# Changing an antibody Fv against a Helicobacter canis tRNA ligase domain

The target is the His/Gly/Thr/Pro-type tRNA ligase C-terminal domain-containing protein of Helicobacter canis.

Target sequence: MQVIIANTKNEQQSRYALELYQALLARGVAVLCDDRDLRFGAKMADFELVGAALYGIVVGKGLESGVIECIKRDGLEKQELSATEVQVVCEAIMERLER

Starting Fv, numbered sequentially along each chain: VH: QVQLLESGAELARPGASVKLSCKASGYTYTGYDYQWVRQRPGQGLEWIGAIFLFNGFTRYSQKFKGKATLTADTSSSTASMQLSSLASEDSAVYYCARYDTTTAYWGQGTSVTVSS VL: DIQMTQSPSSLSASLGGKVTITCKANQDIEKAVAWYQHKPGKGPRLLIYYSYKLQSGISSRFSGSGSGRDYSFSISNLEPEDAATYYCLQQYSLSYTFGGGTKLEIK

All structures and effects on binding described here are computer predictions, not measurements.

## Design 1

With heavy-chain Tyr34Met and Phe54Ile, the Fv is predicted to bind worse than the starting design, which remains the reference. Tyr34 has no steady target contact, but Phe54, in CDR-H2, lies against target Gln12, Tyr16 and Leu63. Isoleucine may fit that surface poorly, although the variant has no reliable pose to show it.

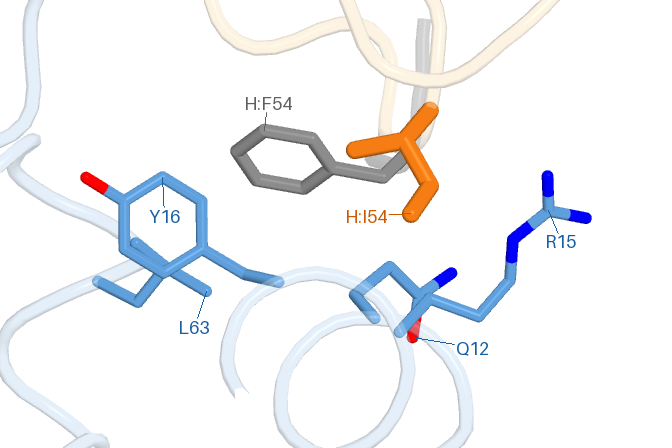
Heavy-chain Phe54Ile near target Gln12, Arg15, Tyr16 and Leu63, with the old side chain gray, the new one orange and the target blue. Dashes in these pictures mark polar contacts in a single prediction; the discussion ignores those that don't recur across predictions.

## Design 2

Heavy-chain Gly31Val and Thr103Gly together give worse predicted binding. In the reference, Gly31 makes no lasting contact and Thr103 only grazes target Gln87. The variant cannot be placed with confidence, and the contacts leave the decline unexplained.

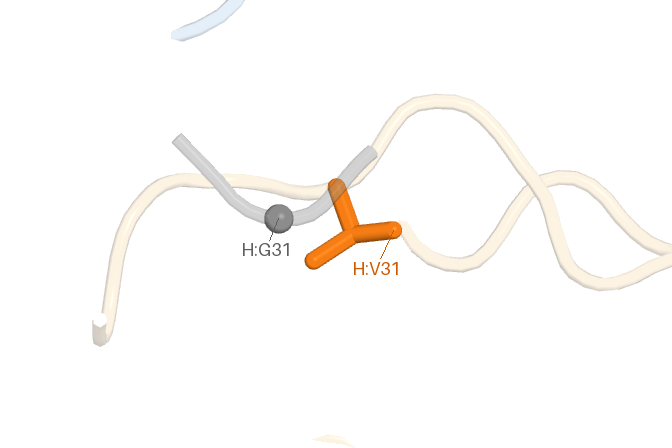
Heavy-chain Gly31Val, with no target residue near enough to draw.

## Design 3

Combining heavy-chain Tyr29Asn and Asn55Tyr with light-chain Gln55Leu is predicted to make binding far worse. Heavy-chain Tyr29 and Asn55 rest against target Glu19 and Gln12, respectively, while light-chain Gln55 brushes target Gln87. Removing one ring and inserting another could disturb the fit, but no dependable pose emerges.

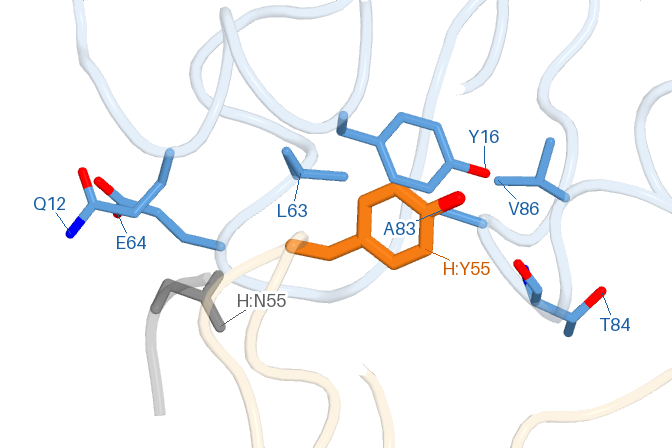
Heavy-chain Asn55Tyr, overlaid on the reference pose, near target Gln12, Tyr16, Leu63 and Glu64.

## Design 4

The Fv carrying heavy-chain Phe57Trp and Arg59Lys is predicted to bind worse. In the reference, Phe57 contacts target Glu64 and Ser65, and Arg59 forms a salt bridge with target Glu85. Tryptophan is bulkier and lysine has fewer hydrogen-bond donors. Either could matter, but the new pose is uncertain.

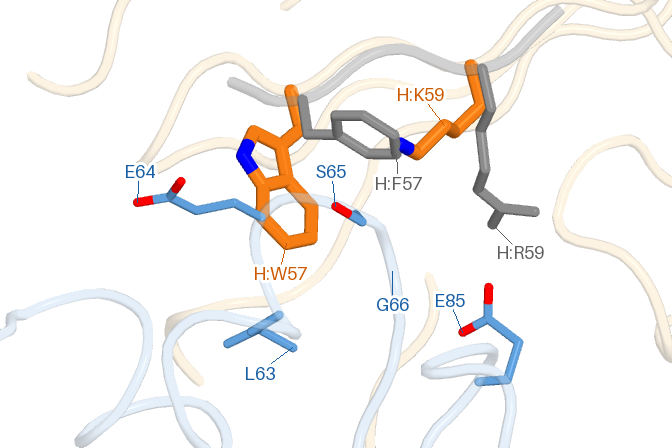
Heavy-chain Phe57Trp and Arg59Lys near target Glu64, Ser65 and Glu85.

## Design 5

Heavy-chain Asp33Gln and Tyr99Arg yield a design that is predicted to bind better, and it becomes the reference. Asp33, in CDR-H1, holds a negative charge near Glu85 in a target loop, whereas neutral glutamine hydrogen-bonds to that glutamate and to the backbone of target Thr84. In CDR-H3, Tyr99 simply lies against Glu85; arginine forms a salt bridge with it and a hydrogen bond to target Gln87.

Replacing repulsion with attraction plausibly explains the gain, though the two changes cannot be separated here.

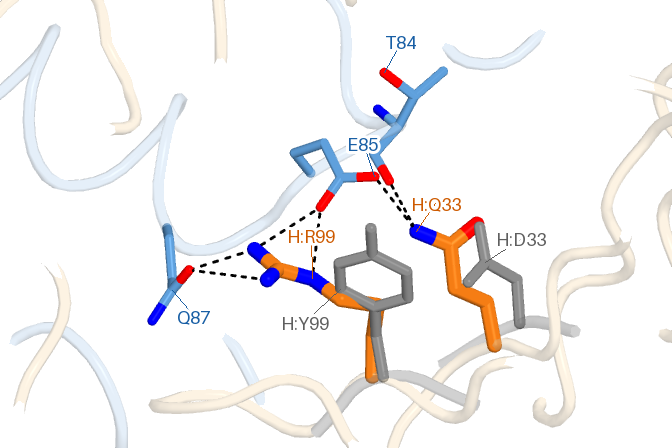
Heavy-chain Asp33Gln and Tyr99Arg with target Thr84, Glu85 and Gln87.

## Design 6

Predicted binding is better with heavy-chain Phe54Leu and Thr101Asn, and both are carried into the new reference. Phe54, by now against target Arg15 and Tyr16, gives way to a leucine that keeps only the Arg15 contact. Asn101 settles against target Ala23, which threonine merely skims. Elsewhere, light-chain Tyr52 gains a hydrogen bond to target Glu95. Position 54 apparently needs no aromatic ring, but the source of the gain is unclear.

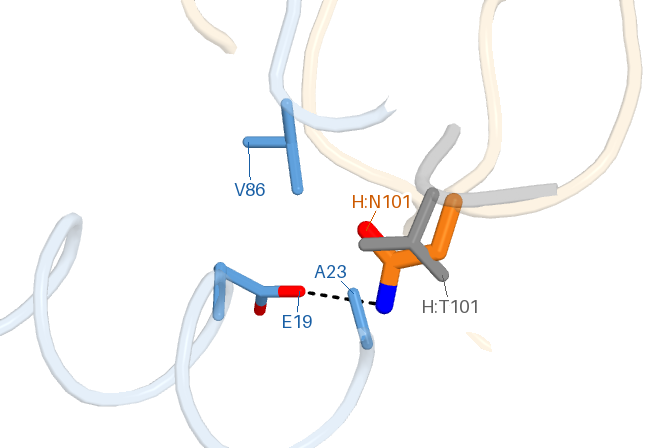
Heavy-chain Thr101Asn with target Glu19, Ala23 and Val86.

## Design 7

Light-chain Tyr49Asn and Tyr96Leu leave the Fv predicted to bind far worse. Framework Tyr49 contacts target Gln87 and Glu91, hydrogen-bonding to the latter. Tyr96, in CDR-L3, both packs against and hydrogen-bonds to target Thr84 and Glu85. Asparagine lacks tyrosine's reach and leucine its hydroxyl, so these interactions probably suffer, although the variant has no trustworthy pose.

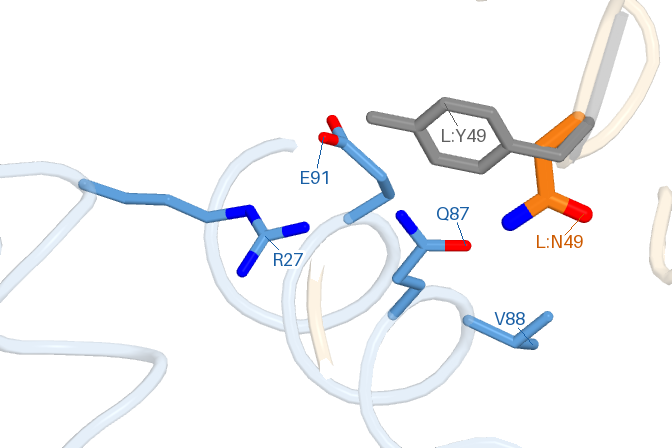
Light-chain Tyr49Asn, overlaid on the reference pose, near target Arg27, Gln87, Val88 and Glu91.

## Design 8

With heavy-chain Gly31Val and Asn101Ala and light-chain Tyr52Arg, the design is predicted to bind far better and takes over as the reference. Val31, like the glycine, has no steady contact. Ala101 trades packing against target Ala23 for a backbone hydrogen bond to target Gln87. Arg52 loses tyrosine's hydrogen bond to target Glu95 and only grazes Glu95 and Glu98, though its charge may suit this acidic helix.

New hydrogen bonds also join heavy-chain Tyr32 to target Glu19, and the backbones of heavy-chain Leu53 and Leu54 to target Gln12. The loops may therefore sit better overall. No single change can take the credit, and Gly31Val also appears in the less favorable design 2.

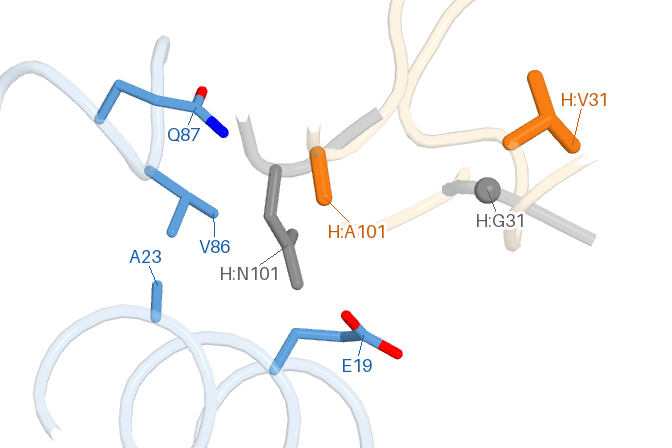
Heavy-chain Asn101Ala and Gly31Val with target Glu19, Ala23, Val86 and Gln87.

## Design 9

Heavy-chain Tyr29Ser and Arg99Tyr make predicted binding far worse. Tyr29 has no steady contact in this reference, and serine just reaches target Glu19. Tyr99 lies against target Glu85 but cannot replace arginine's salt bridge, a likely cause of the decline. The pose also shifts, and heavy-chain Tyr32 loses its hold on target Glu19 and Val86.

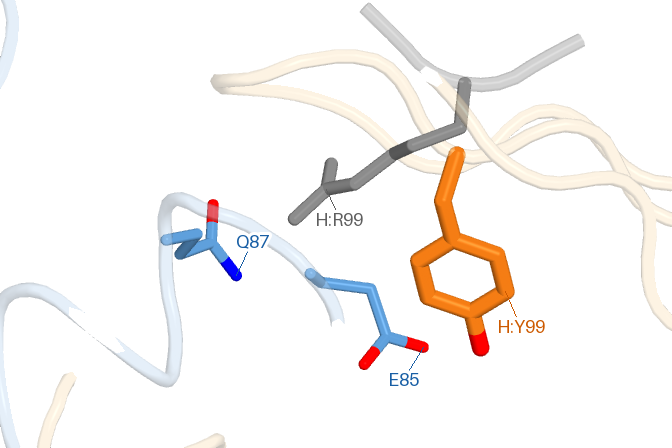
Heavy-chain Arg99Tyr with target Glu85 and Gln87.

## Design 10

The design with heavy-chain Leu54Ile and Gly56Asn is predicted to bind far worse. Leu54 spans Arg15, Tyr16 and Glu19 on a target helix. Isoleucine keeps the backbone hydrogen bond to target Gln12 but packs against Gln12 and Tyr16 instead, and Asn56 loses glycine's faint contact with Gln12. Isoleucine branches closer to the backbone and may fit poorly, consistent with design 1, although losing a flexible glycine could also strain the loop.

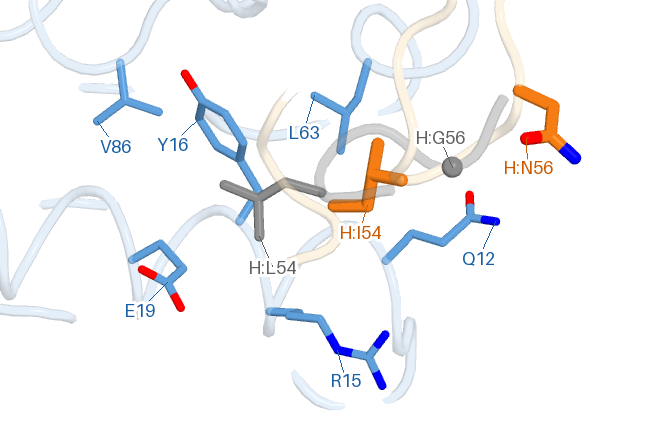
Heavy-chain Leu54Ile and Gly56Asn near target Gln12, Arg15, Tyr16 and Glu19.

## Design 11

Together, heavy-chain Tyr29Ser, Gln33Asp and Arg99Tyr give far worse predicted binding. Ser29 again adds only a glancing contact with target Glu19. Asp33 touches target Thr84 but replaces glutamine's two hydrogen bonds with a like charge beside target Glu85, while Tyr99 forfeits the salt bridge. Undoing both changes from design 5 probably leaves this glutamate poorly matched.

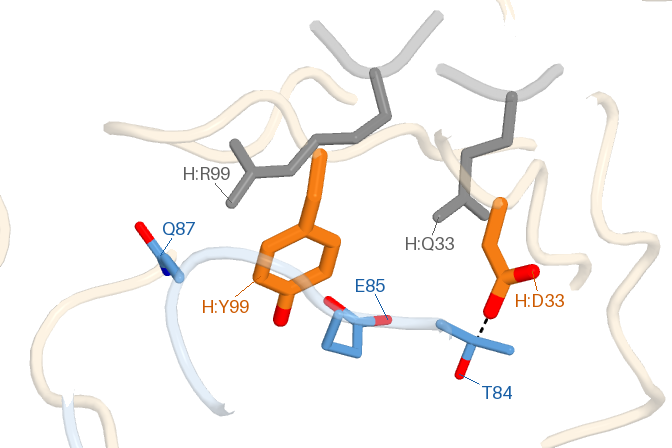
Heavy-chain Gln33Asp and Arg99Tyr with target Thr84, Glu85 and Gln87.

## Design 12

Pairing heavy-chain Gln33Asp with light-chain Gln91Asn produces an Fv predicted to bind far worse. The pose moves, and Asp33 has no steady contact. Asn91, in CDR-L3, retains the backbone hydrogen bond to target Thr84 and the packing against Glu85, but the shorter side chain no longer hydrogen-bonds to that glutamate. Losing two of its donors at once may account for the result.

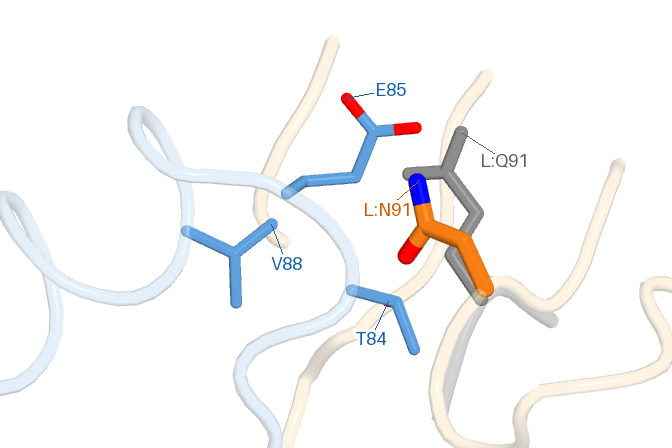
Light-chain Gln91Asn with target Thr84, Glu85 and Val88.

## Design 13

With heavy-chain Thr103Gly and light-chain Ala32Tyr, predicted binding is about the same, and the reference stays. Gly103 brushes target Gln87, where threonine has no steady contact. The new tyrosine packs against target Val88, which alanine scarcely reaches. However, the pose shifts and heavy-chain Leu53 loses its hydrogen bond to target Gln12, so gains and losses may cancel.

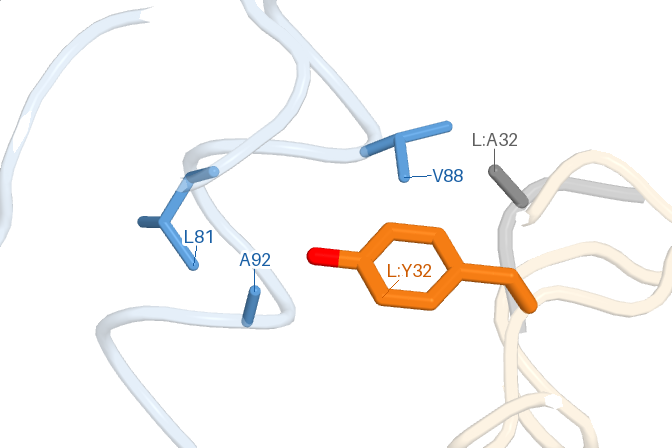
Light-chain Ala32Tyr with target Leu81, Val88 and Ala92.

## Design 14

Heavy-chain Tyr29Ser and Gln33Asp are predicted to make the Fv bind worse. Ser29 skims target Glu19. Asp33 packs against and hydrogen-bonds to target Thr84, but faces Glu85 with a like charge instead of glutamine's hydrogen bond. Design 11 differs only by also carrying Arg99Tyr and falls further, which supports a contribution from Arg99 itself.

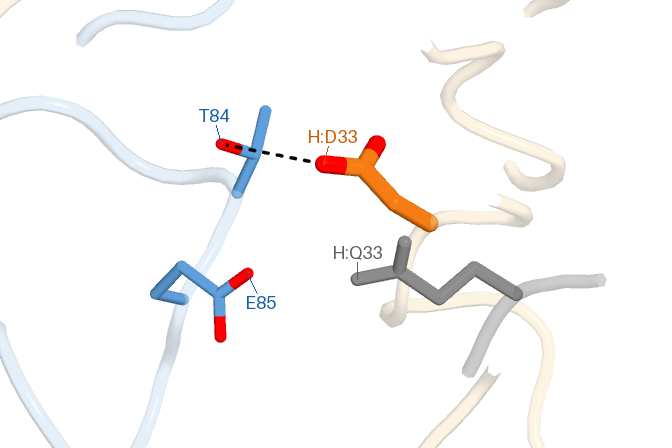
Heavy-chain Gln33Asp with target Thr84 and Glu85.

## Design 15

The combination of heavy-chain Tyr32Asn and Gln33Lys is predicted to bind worse. Tyr32 hydrogen-bonds to target Glu19 and lies against both Glu19 and Val86, whereas asparagine hardly reaches Glu19. Lys33 exchanges glutamine's hydrogen bonds for a salt bridge with target Glu85. That attraction seems insufficient to offset the losses, which include heavy-chain backbone hydrogen bonds to target Gln12 and Gln87.

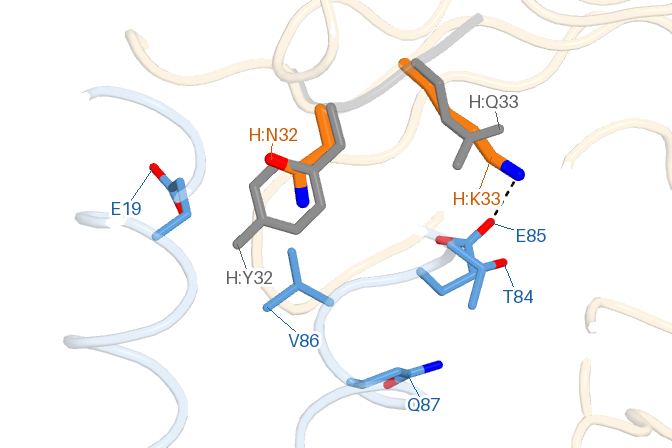
Heavy-chain Tyr32Asn and Gln33Lys near target Glu19, Thr84, Glu85 and Val86.

## Design 16

Predicted binding is far worse with heavy-chain Tyr32Lys and light-chain Arg52Gly. Despite its complementary charge, Lys32 only grazes target Glu19 and loses tyrosine's contact with Val86. Gly52 gives up arginine's faint contacts with target Glu95 and Glu98. As in design 15, the missing ring may matter, though the lost light-chain charge could contribute too.

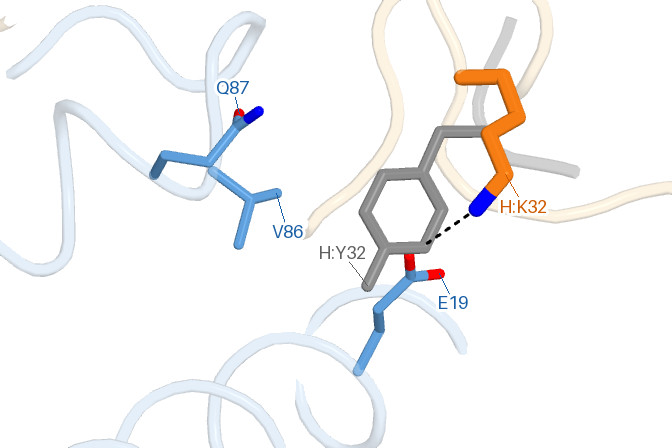
Heavy-chain Tyr32Lys with target Glu19, Val86 and Gln87.

## What the predictions favor

Design 8 is the best overall and is predicted to bind far better than the start, with a confidently modelled interface. It carries heavy-chain Gly31Val, Asp33Gln, Phe54Leu, Tyr99Arg and Thr101Ala, and light-chain Tyr52Arg.

Final sequence: VH: QVQLLESGAELARPGASVKLSCKASGYTYTVYQYQWVRQRPGQGLEWIGAIFLLNGFTRYSQKFKGKATLTADTSSSTASMQLSSLASEDSAVYYCARRDATTAYWGQGTSVTVSS VL: DIQMTQSPSSLSASLGGKVTITCKANQDIEKAVAWYQHKPGKGPRLLIYYSRKLQSGISSRFSGSGSGRDYSFSISNLEPEDAATYYCLQQYSLSYTFGGGTKLEIK

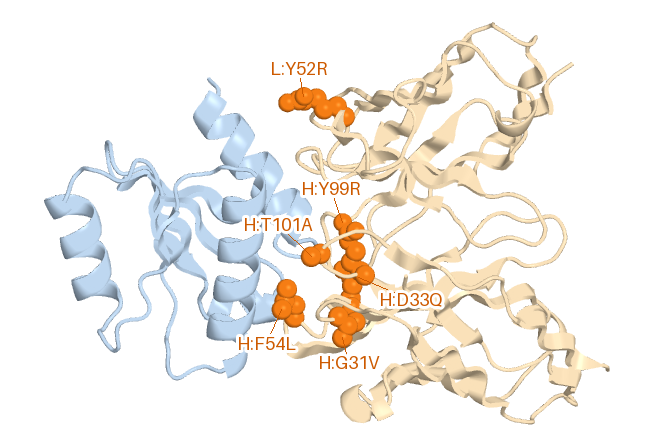
The final complex, with the target pale blue, the binder pale orange and side chains that differ from the start as orange spheres.

The predictions favor surrounding target Glu85 with hydrogen-bond donors and a positive charge: heavy-chain Gln33 and Arg99, and light-chain Gln91 and Tyr96. The target helix bearing Arg15, Tyr16 and Glu19 suits a leucine at heavy-chain 54 and a tyrosine at heavy-chain 32, while alanine at heavy-chain 101 is compatible with a backbone hydrogen bond to target Gln87. The acidic face around target Glu91 and Glu95 is met by tyrosines at light-chain 49 and 50 and lysines at light-chain 31 and 53.

Most changes come in groups, so individual preferences remain inferences. With that limit, the predictions argue against aspartate at heavy-chain 33, tyrosine at heavy-chain 99, isoleucine at heavy-chain 54, and giving up the tyrosines that both pack against the target and hydrogen-bond to it.